Mutations in a minibinder against an actinomycete protein phosphatase

Target, a protein phosphatase from Actinomycetes (possibly a single domain): MDYKAPTYAASREANEELWSEVLPGLWQGGTHWKDVLWNTDRDHQNITRDDFDLVVTMYADANPVDWFVEEIRLGVMDAHIDDVDLPRILSVAKRVHKAWKQGDKVLIRCQAGWNRSGLITALVLIKDGMDAAAAIDLIRERRSPSALCNRSFAEWLVEQGETAVLELTPTS

Starting design, an 82-residue minibinder: NSRAKLIEELAEVLIELAKKYVEDDKISAQDFQKELLKELKKIMKKFIKNGMDKEEAGKIVFEILLYAEPVVNYLSYEKYER

In silico complex, binder last:
Amino acid sequence: MDYKAPTYAASREANEELWSEVLPGLWQGGTHWKDVLWNTDRDHQNITRDDFDLVVTMYADANPVDWFVEEIRLGVMDAHIDDVDLPRILSVAKRVHKAWKQGDKVLIRCQAGWNRSGLITALVLIKDGMDAAAAIDLIRERRSPSALCNRSFAEWLVEQGETAVLELTPTS
Amino acid sequence: NSRAKLIEELAEVLIELAKKYVEDDKISAQDFQKELLKELKKIMKKFIKNGMDKEEAGKIVFEILLYAEPVVNYLSYEKYER
């Protein structure tokens, strides 16, 4: 694995990277405490084209990426799966999968980089052909043992994730 | 000291709001999380006004929210599944 971590990703506390590469070009991560709207100078620029081609941001208070980077901002609460806009989540997972398979370097981020980002990352892996349980295991191995600790997300992925992804793909 | 007092006040508010969330079916997870952030920011601003370093206070609030995520997830799960 030949990877160079983005510069500010190394500023996280000792036991976790800010961003983790789950598979080549597919990244999952959090937001640095200095990189939030209510806590930093708005001129602070943290993610550039040198870092990623596409960023999905699921934490509302994260500073925007550099304006040359494609960003999808998708406000999701890290709560029960029944409070999640699943059609929107699935649509974003489909978009991420397409970009990643076309060679784009993609970051999916939330606050901790565990649950909201893990939900989309898992759906991308499932759309790419991975079993739901295997996707969760890979995310926990590559990102954090705490990833997808939101029980309703993890259970939904196992029980419904493969079916949900099939509904995005036409049968014929 | 001011750091310890800030953490204590943030934890007390988290516990208080979590109790209301569990006890009141009308409070959505979104309402709970929005009110939590609002109250924690209010406490943060109070400590900054009283002389606490702005970046230190902001980091502590961010970290409380970060460590609270599993607790919030657990409470949300309990509320919807029972």

All structures were modeled, and every effect on binding was a prediction rather than a measurement.

1. With binder mutations N to S at position 73 and E to Q at position 81, predicted binding was about unchanged. S73 still touched target N150 but lost the hydrogen bond to D78, and Q81 lost the one to target H80. These bonds appeared dispensable here. The starting design remained the current lead.

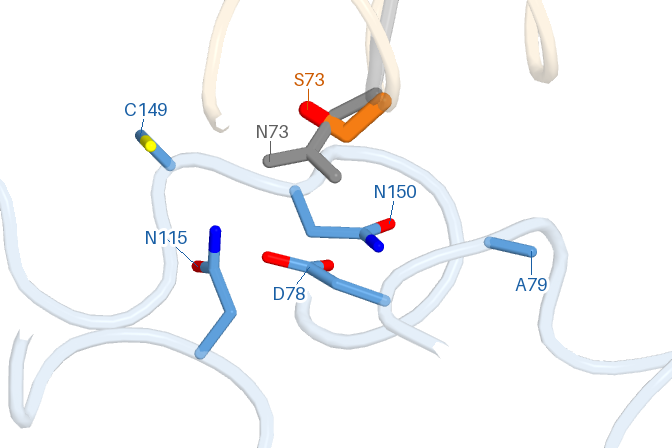
N to S at position 73 near target D78 and N150, with the old side chain gray, the new one orange and target residues blue. Each close-up shows one of several predicted models, with close polar atoms joined by dashes; some don't hold up in repeat predictions, and the text doesn't count them.

2. When L to F at position 66, N to D at 73 and E to R at 81 were made, predicted binding fell sharply. No reliable complex emerged. F66 may have crowded target Q111 and A112, where leucine had packed, and D73 may have repelled target D78.

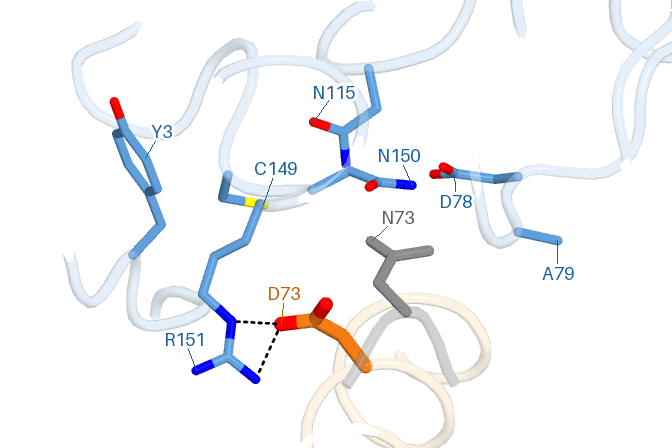
N to D at position 73 near target D78, A79 and N150.

3. For G to H at position 58, E to M at 69 and Y to H at 80, the predicted verdict was impairment. Binder H58 gained hydrogen bonds to target W38 and N39, and binder H80 bonded to target H80 and D82 instead of D83. However, M69 could not keep the salt bridge to target R116, a loss that may have outweighed those gains.

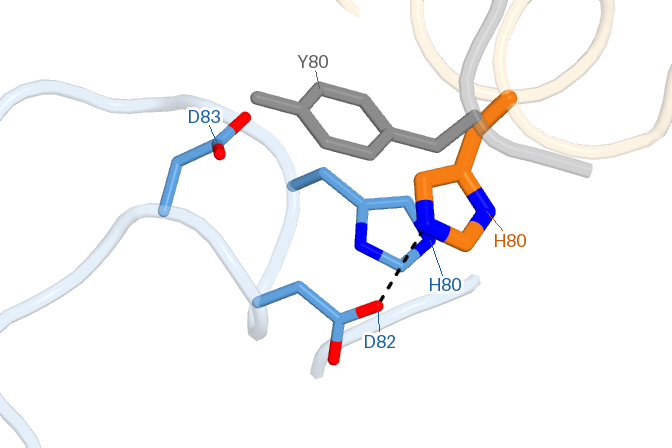
Y to H at position 80 near target H80, D82 and D83.

4. With L to F at position 65 and Y to N at 77, binding was expected to be much poorer. F65 no longer packed against target W38. The short N77 touched target H80, giving up tyrosine's packing on R151, S152 and E155 and its hydrogen bonds there. Either loss could have contributed.

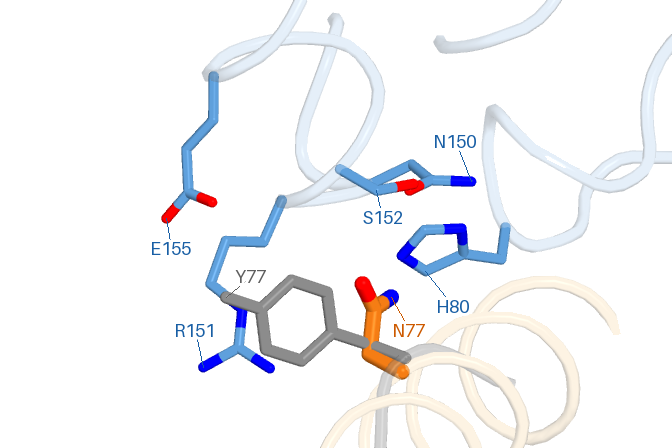
Y to N at position 77 near target H80, R151, S152 and E155.

5. Benchmarked against the current lead, the variant with Q to E at position 33, Y to P at 77 and Y to F at 80 ranked far lower for predicted binding. Its placement was uncertain. Proline removed the ring that had met target R151 and E155 and may have distorted helix 3, while F80 lacked the hydroxyl for bonding to target D83.

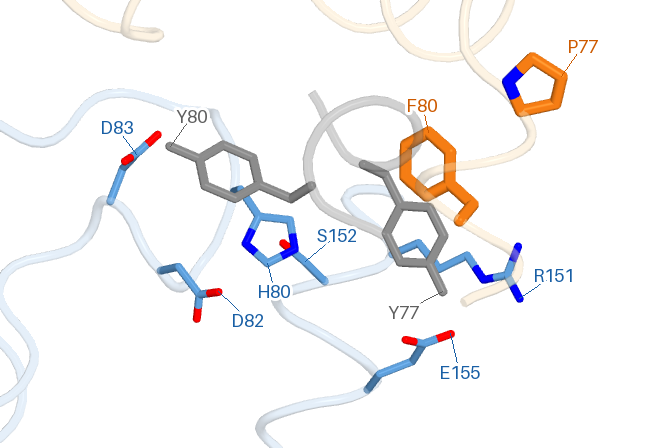
Y to P at position 77 and Y to F at 80, laid onto the earlier design's pose, near target H80, D83, R151 and E155.

6. Changing K to E at position 59 and E to D at 69 greatly compromised predicted binding, and no dependable pose was found. K59 had rested on target W33. Aspartate kept the charge at 69, but may have been too short to reach target R116 while still lying near the acidic D78.

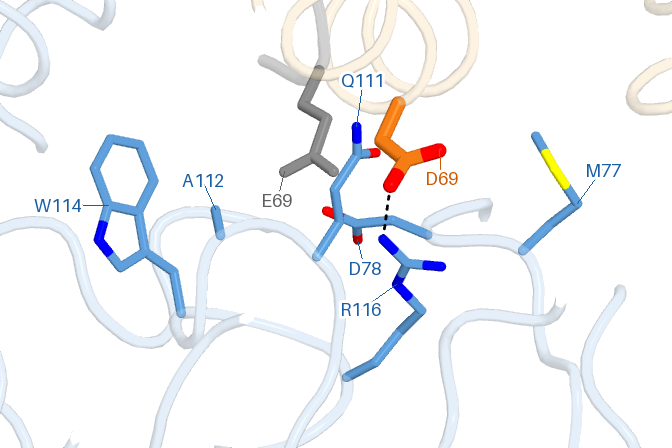
E to D at position 69 near target D78, Q111 and R116.

7. After L to Q at position 37, L to I at 66 and Y to F at 77, predicted binding dropped steeply. Q37 only grazed the target, and I66 kept target Q111 but lost A112. F77 still packed on target R151 and S152 but could not hydrogen-bond to R151 or E155, suggesting that tyrosine's hydroxyl mattered.

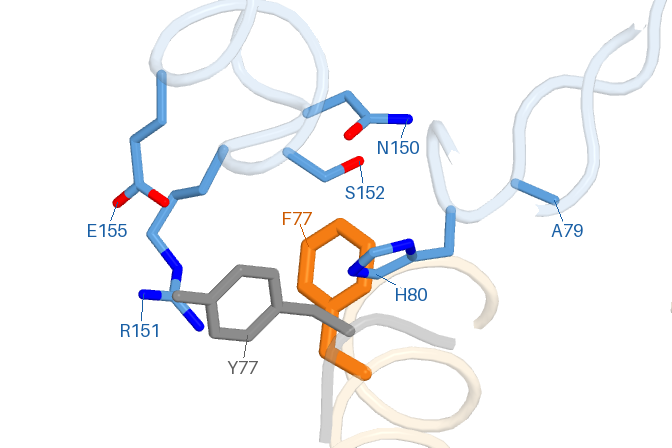
Y to F at position 77 near target R151, S152 and E155.

8. Introducing L to F at position 37 and L to P at 65 brought severe predicted impairment, with no credible docking. Proline replaced a leucine that had packed on target W38, and probably disrupted helix 3. The contribution of F37 could not be separated.

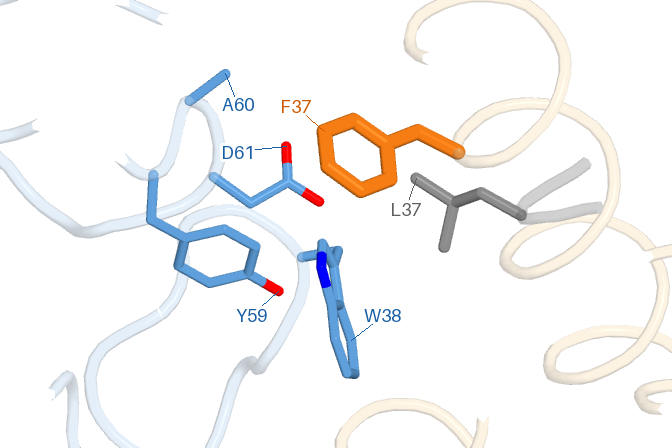
L to F at position 37 near target W38, Y59 and D61.

9. With P to I at position 70 and N to L at 73, binding was expected to be far weaker. I70 gained packing on target Y3 and Y8, while L73 touched A79 and N150 without bonding to D78. Binder Y77 lost its hydrogen bond to target R151, and Q30 and S76 lost packing, suggesting that the binder sat differently.

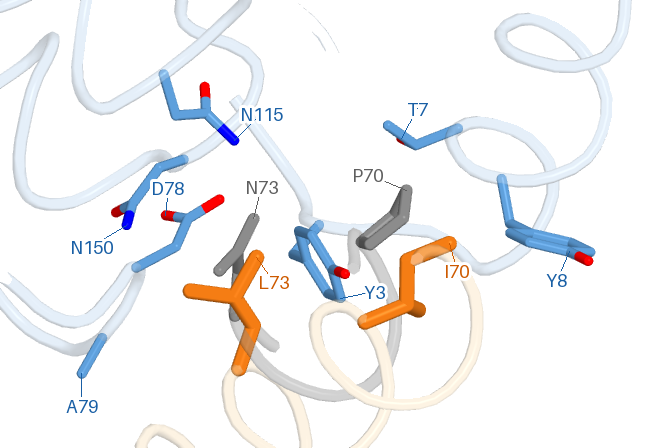
N to L at position 73 and P to I at 70 near target Y3, Y8, D78 and N150.

10. Against the current lead, the variant with Q to Y at position 33, E to D at 63 and Y to K at 80 ranked higher for predicted binding. Y33 kept the packing on target M77 and added a hydrogen bond to the D78 backbone. K80 replaced a hydrogen bond to target D83 with a salt bridge, suiting that acidic patch. D63 made no lasting contact. All three mutations were carried forward.

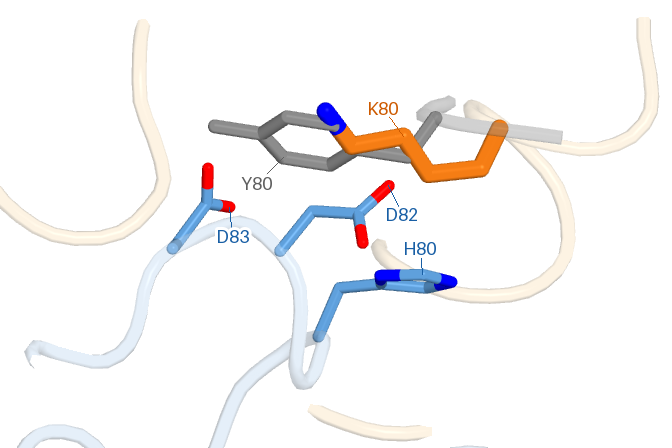
Y to K at position 80 near target H80, D82 and D83.

11. Changing L to F at position 37, M to I at 44 and F to L at 62 compromised predicted binding. F37 reached target Y59, and I44 stayed on W38. Binder F62 had spanned target H32, W33, V36, W38, Y59 and Q111, whereas L62 retained only W33, plausibly leaving this largely hydrophobic patch underfilled.

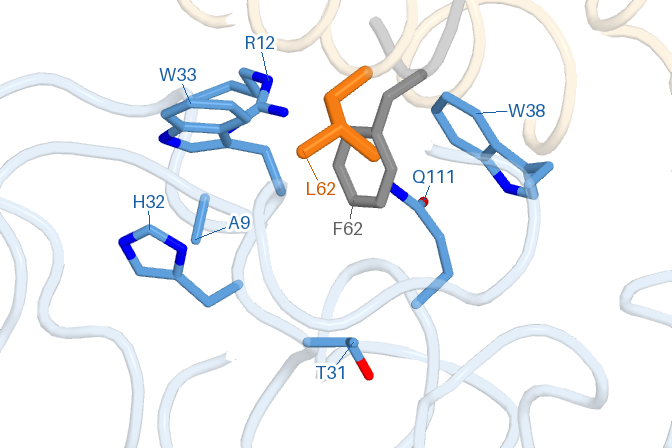
F to L at position 62 near target H32, W33, W38 and Q111.

12. With F to I at position 62 and L to I at 66, predicted binding rose. I62 packed on target W33, V36, W38 and N39, so an aromatic ring was apparently not essential. I66 added target W114 to its Q111 and A112 contacts. Binder E69 and the L65 backbone gained hydrogen bonds to target Q111, although K80 lost its salt bridge. This variant became the current lead.

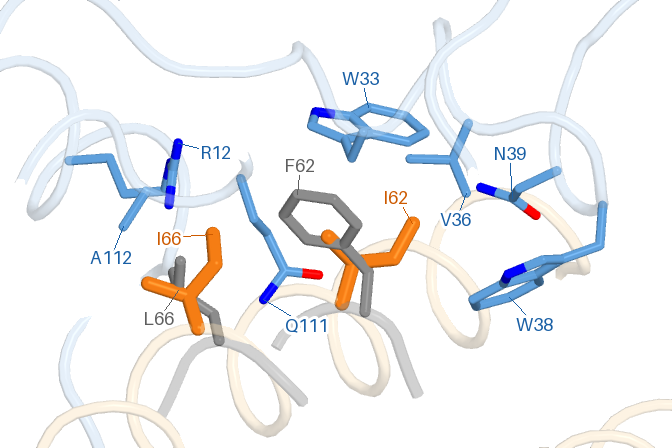
F to I at position 62 and L to I at 66 near target W33, W38, Q111 and A112.

13. For K to L at position 41 and N to S at 73, the predicted verdict was weaker binding. L41 still touched target W38, but binder L65 no longer did, and I62 lost target V36 and N39. S73 kept only target N150. Serine had been tolerated in variant 1, so L41 or the changed background may have been responsible.

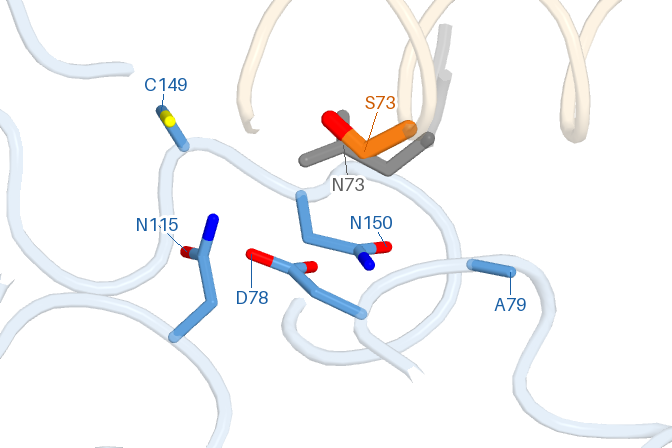
N to S at position 73 near target D78, A79 and N150.

14. With N to W at position 1, Y to H at 33 and E to K at 69, binding was expected to be much poorer. The complex could not be modeled reliably. Binder N1 had made no stable contact, and Y33 had engaged target M77 and D78. K69 put a positive charge where glutamate had paired with target R116, probably causing repulsion.

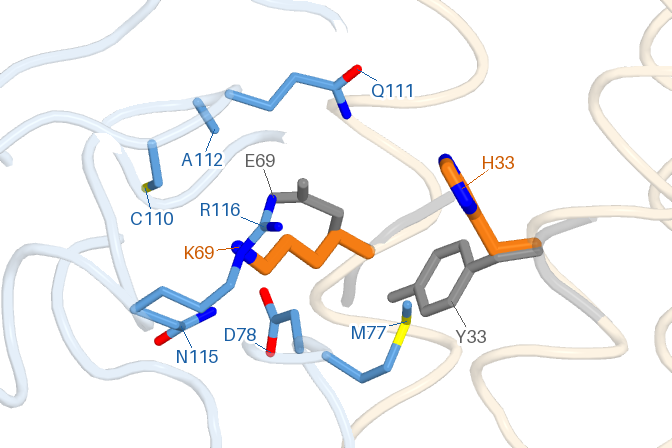
E to K at position 69 and Y to H at 33, laid onto the earlier design's pose, near target M77, D78 and R116.

15. Compared with the current lead, the variant with K to R at position 41, I to L at 60 and E to K at 69 ranked far lower for predicted binding. Again no trustworthy pose emerged. The other two mutations were conservative, which pointed to the charge reversal beside target R116, without isolating it.

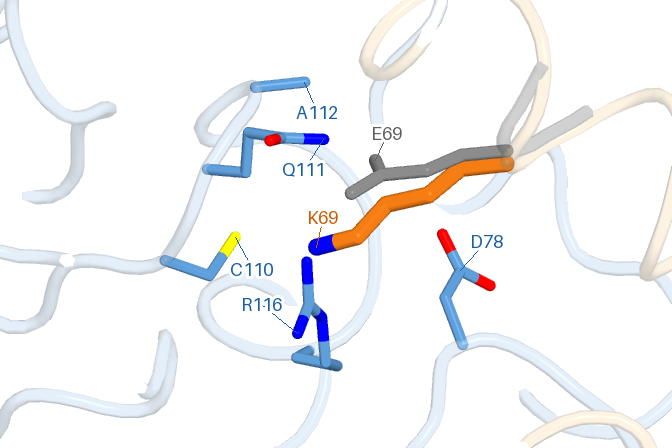
E to K at position 69, laid onto the earlier design's pose, near target D78, Q111 and R116.

16. Changing M to K at position 44, I to F at 62 and Y to F at 67 improved predicted binding. K44 traded packing on target W38 for hydrogen bonds to its backbone and to N39, polar groups that suit a lysine. The binder's G58 backbone also bonded to N39. The restored F62 reached target Y59 and Q111 again, while F67 left W114 and only brushed Y8. Although binder L65 and E69 lost their hydrogen bonds to Q111, this variant became the current lead.

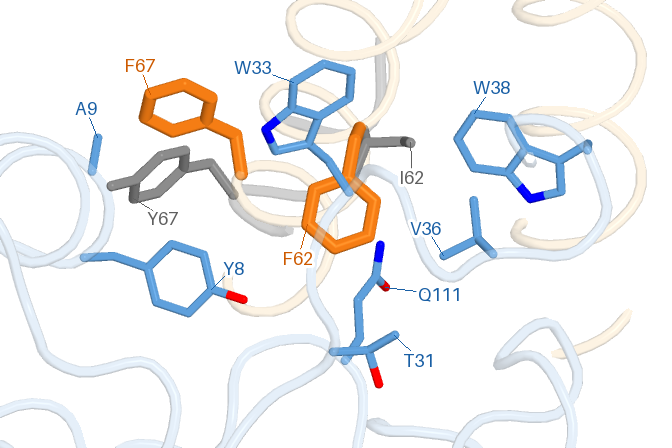
I to F at position 62 and Y to F at 67 near target Y8, W33, W38 and Q111.

17. After L to R at position 37, F to H at 62 and F to Y at 67, predicted binding declined. R37 exchanged packing on target W38 for a salt bridge to D61, and Y67 made no stable contact. H62 bonded to the target T31 backbone but packed only on W33, and binder K44 and G58 lost their hydrogen bonds. These polar gains apparently did not repay the losses around W38.

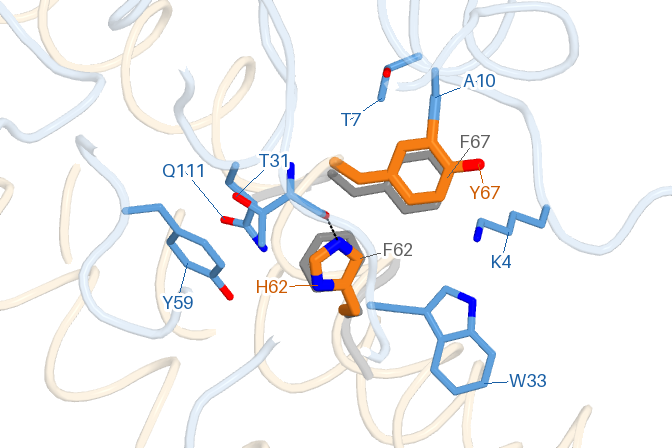
F to H at position 62 and F to Y at 67 near target T31, W33, Y59 and Q111.

Variant 16 was the best overall, with a confidently modeled interface and far better predicted binding than the start. It carried Y33, K44, D63, I66, F67 and K80, none of which had been tested alone.

Final design: NSRAKLIEELAEVLIELAKKYVEDDKISAQDFYKELLKELKKIKKKFIKNGMDKEEAGKIVFDILIFAEPVVNYLSYEKKER

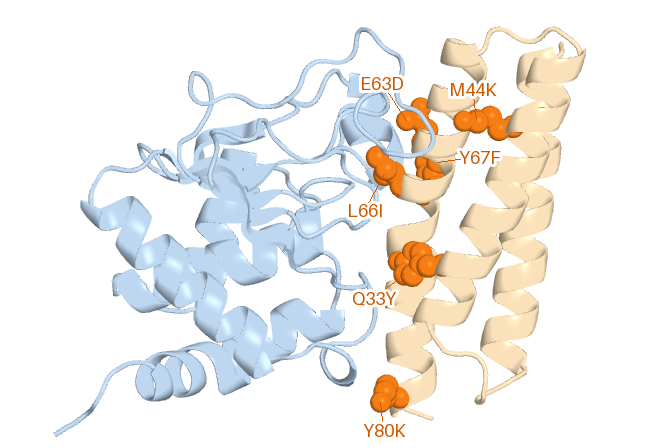
The final complex, with the target pale blue, the binder pale orange and side chains that differ from the start as orange spheres.

The predictions favored broad hydrophobic coverage of target W33, V36 and W38, with phenylalanine or isoleucine at binder position 62, supported by L37, V61, L65 and the long side chains of K41 and K59. Isoleucine or leucine at 66 suited target Q111 and A112. Further along helix 3, they favored glutamate at 69 for target R116 and tyrosine at 77 for target R151 and E155; every variant that replaced either ranked lower. At the edges, they favored Y33 against target M77 and D78, K44 bonding to the W38 backbone and N39, and K80 beside the acidic D82 and D83, with N73 retained near D78. They disfavored a positive or shortened side chain at 69, loss of the hydroxyl at 77, leucine or histidine at 62, and new prolines at 65 or 77.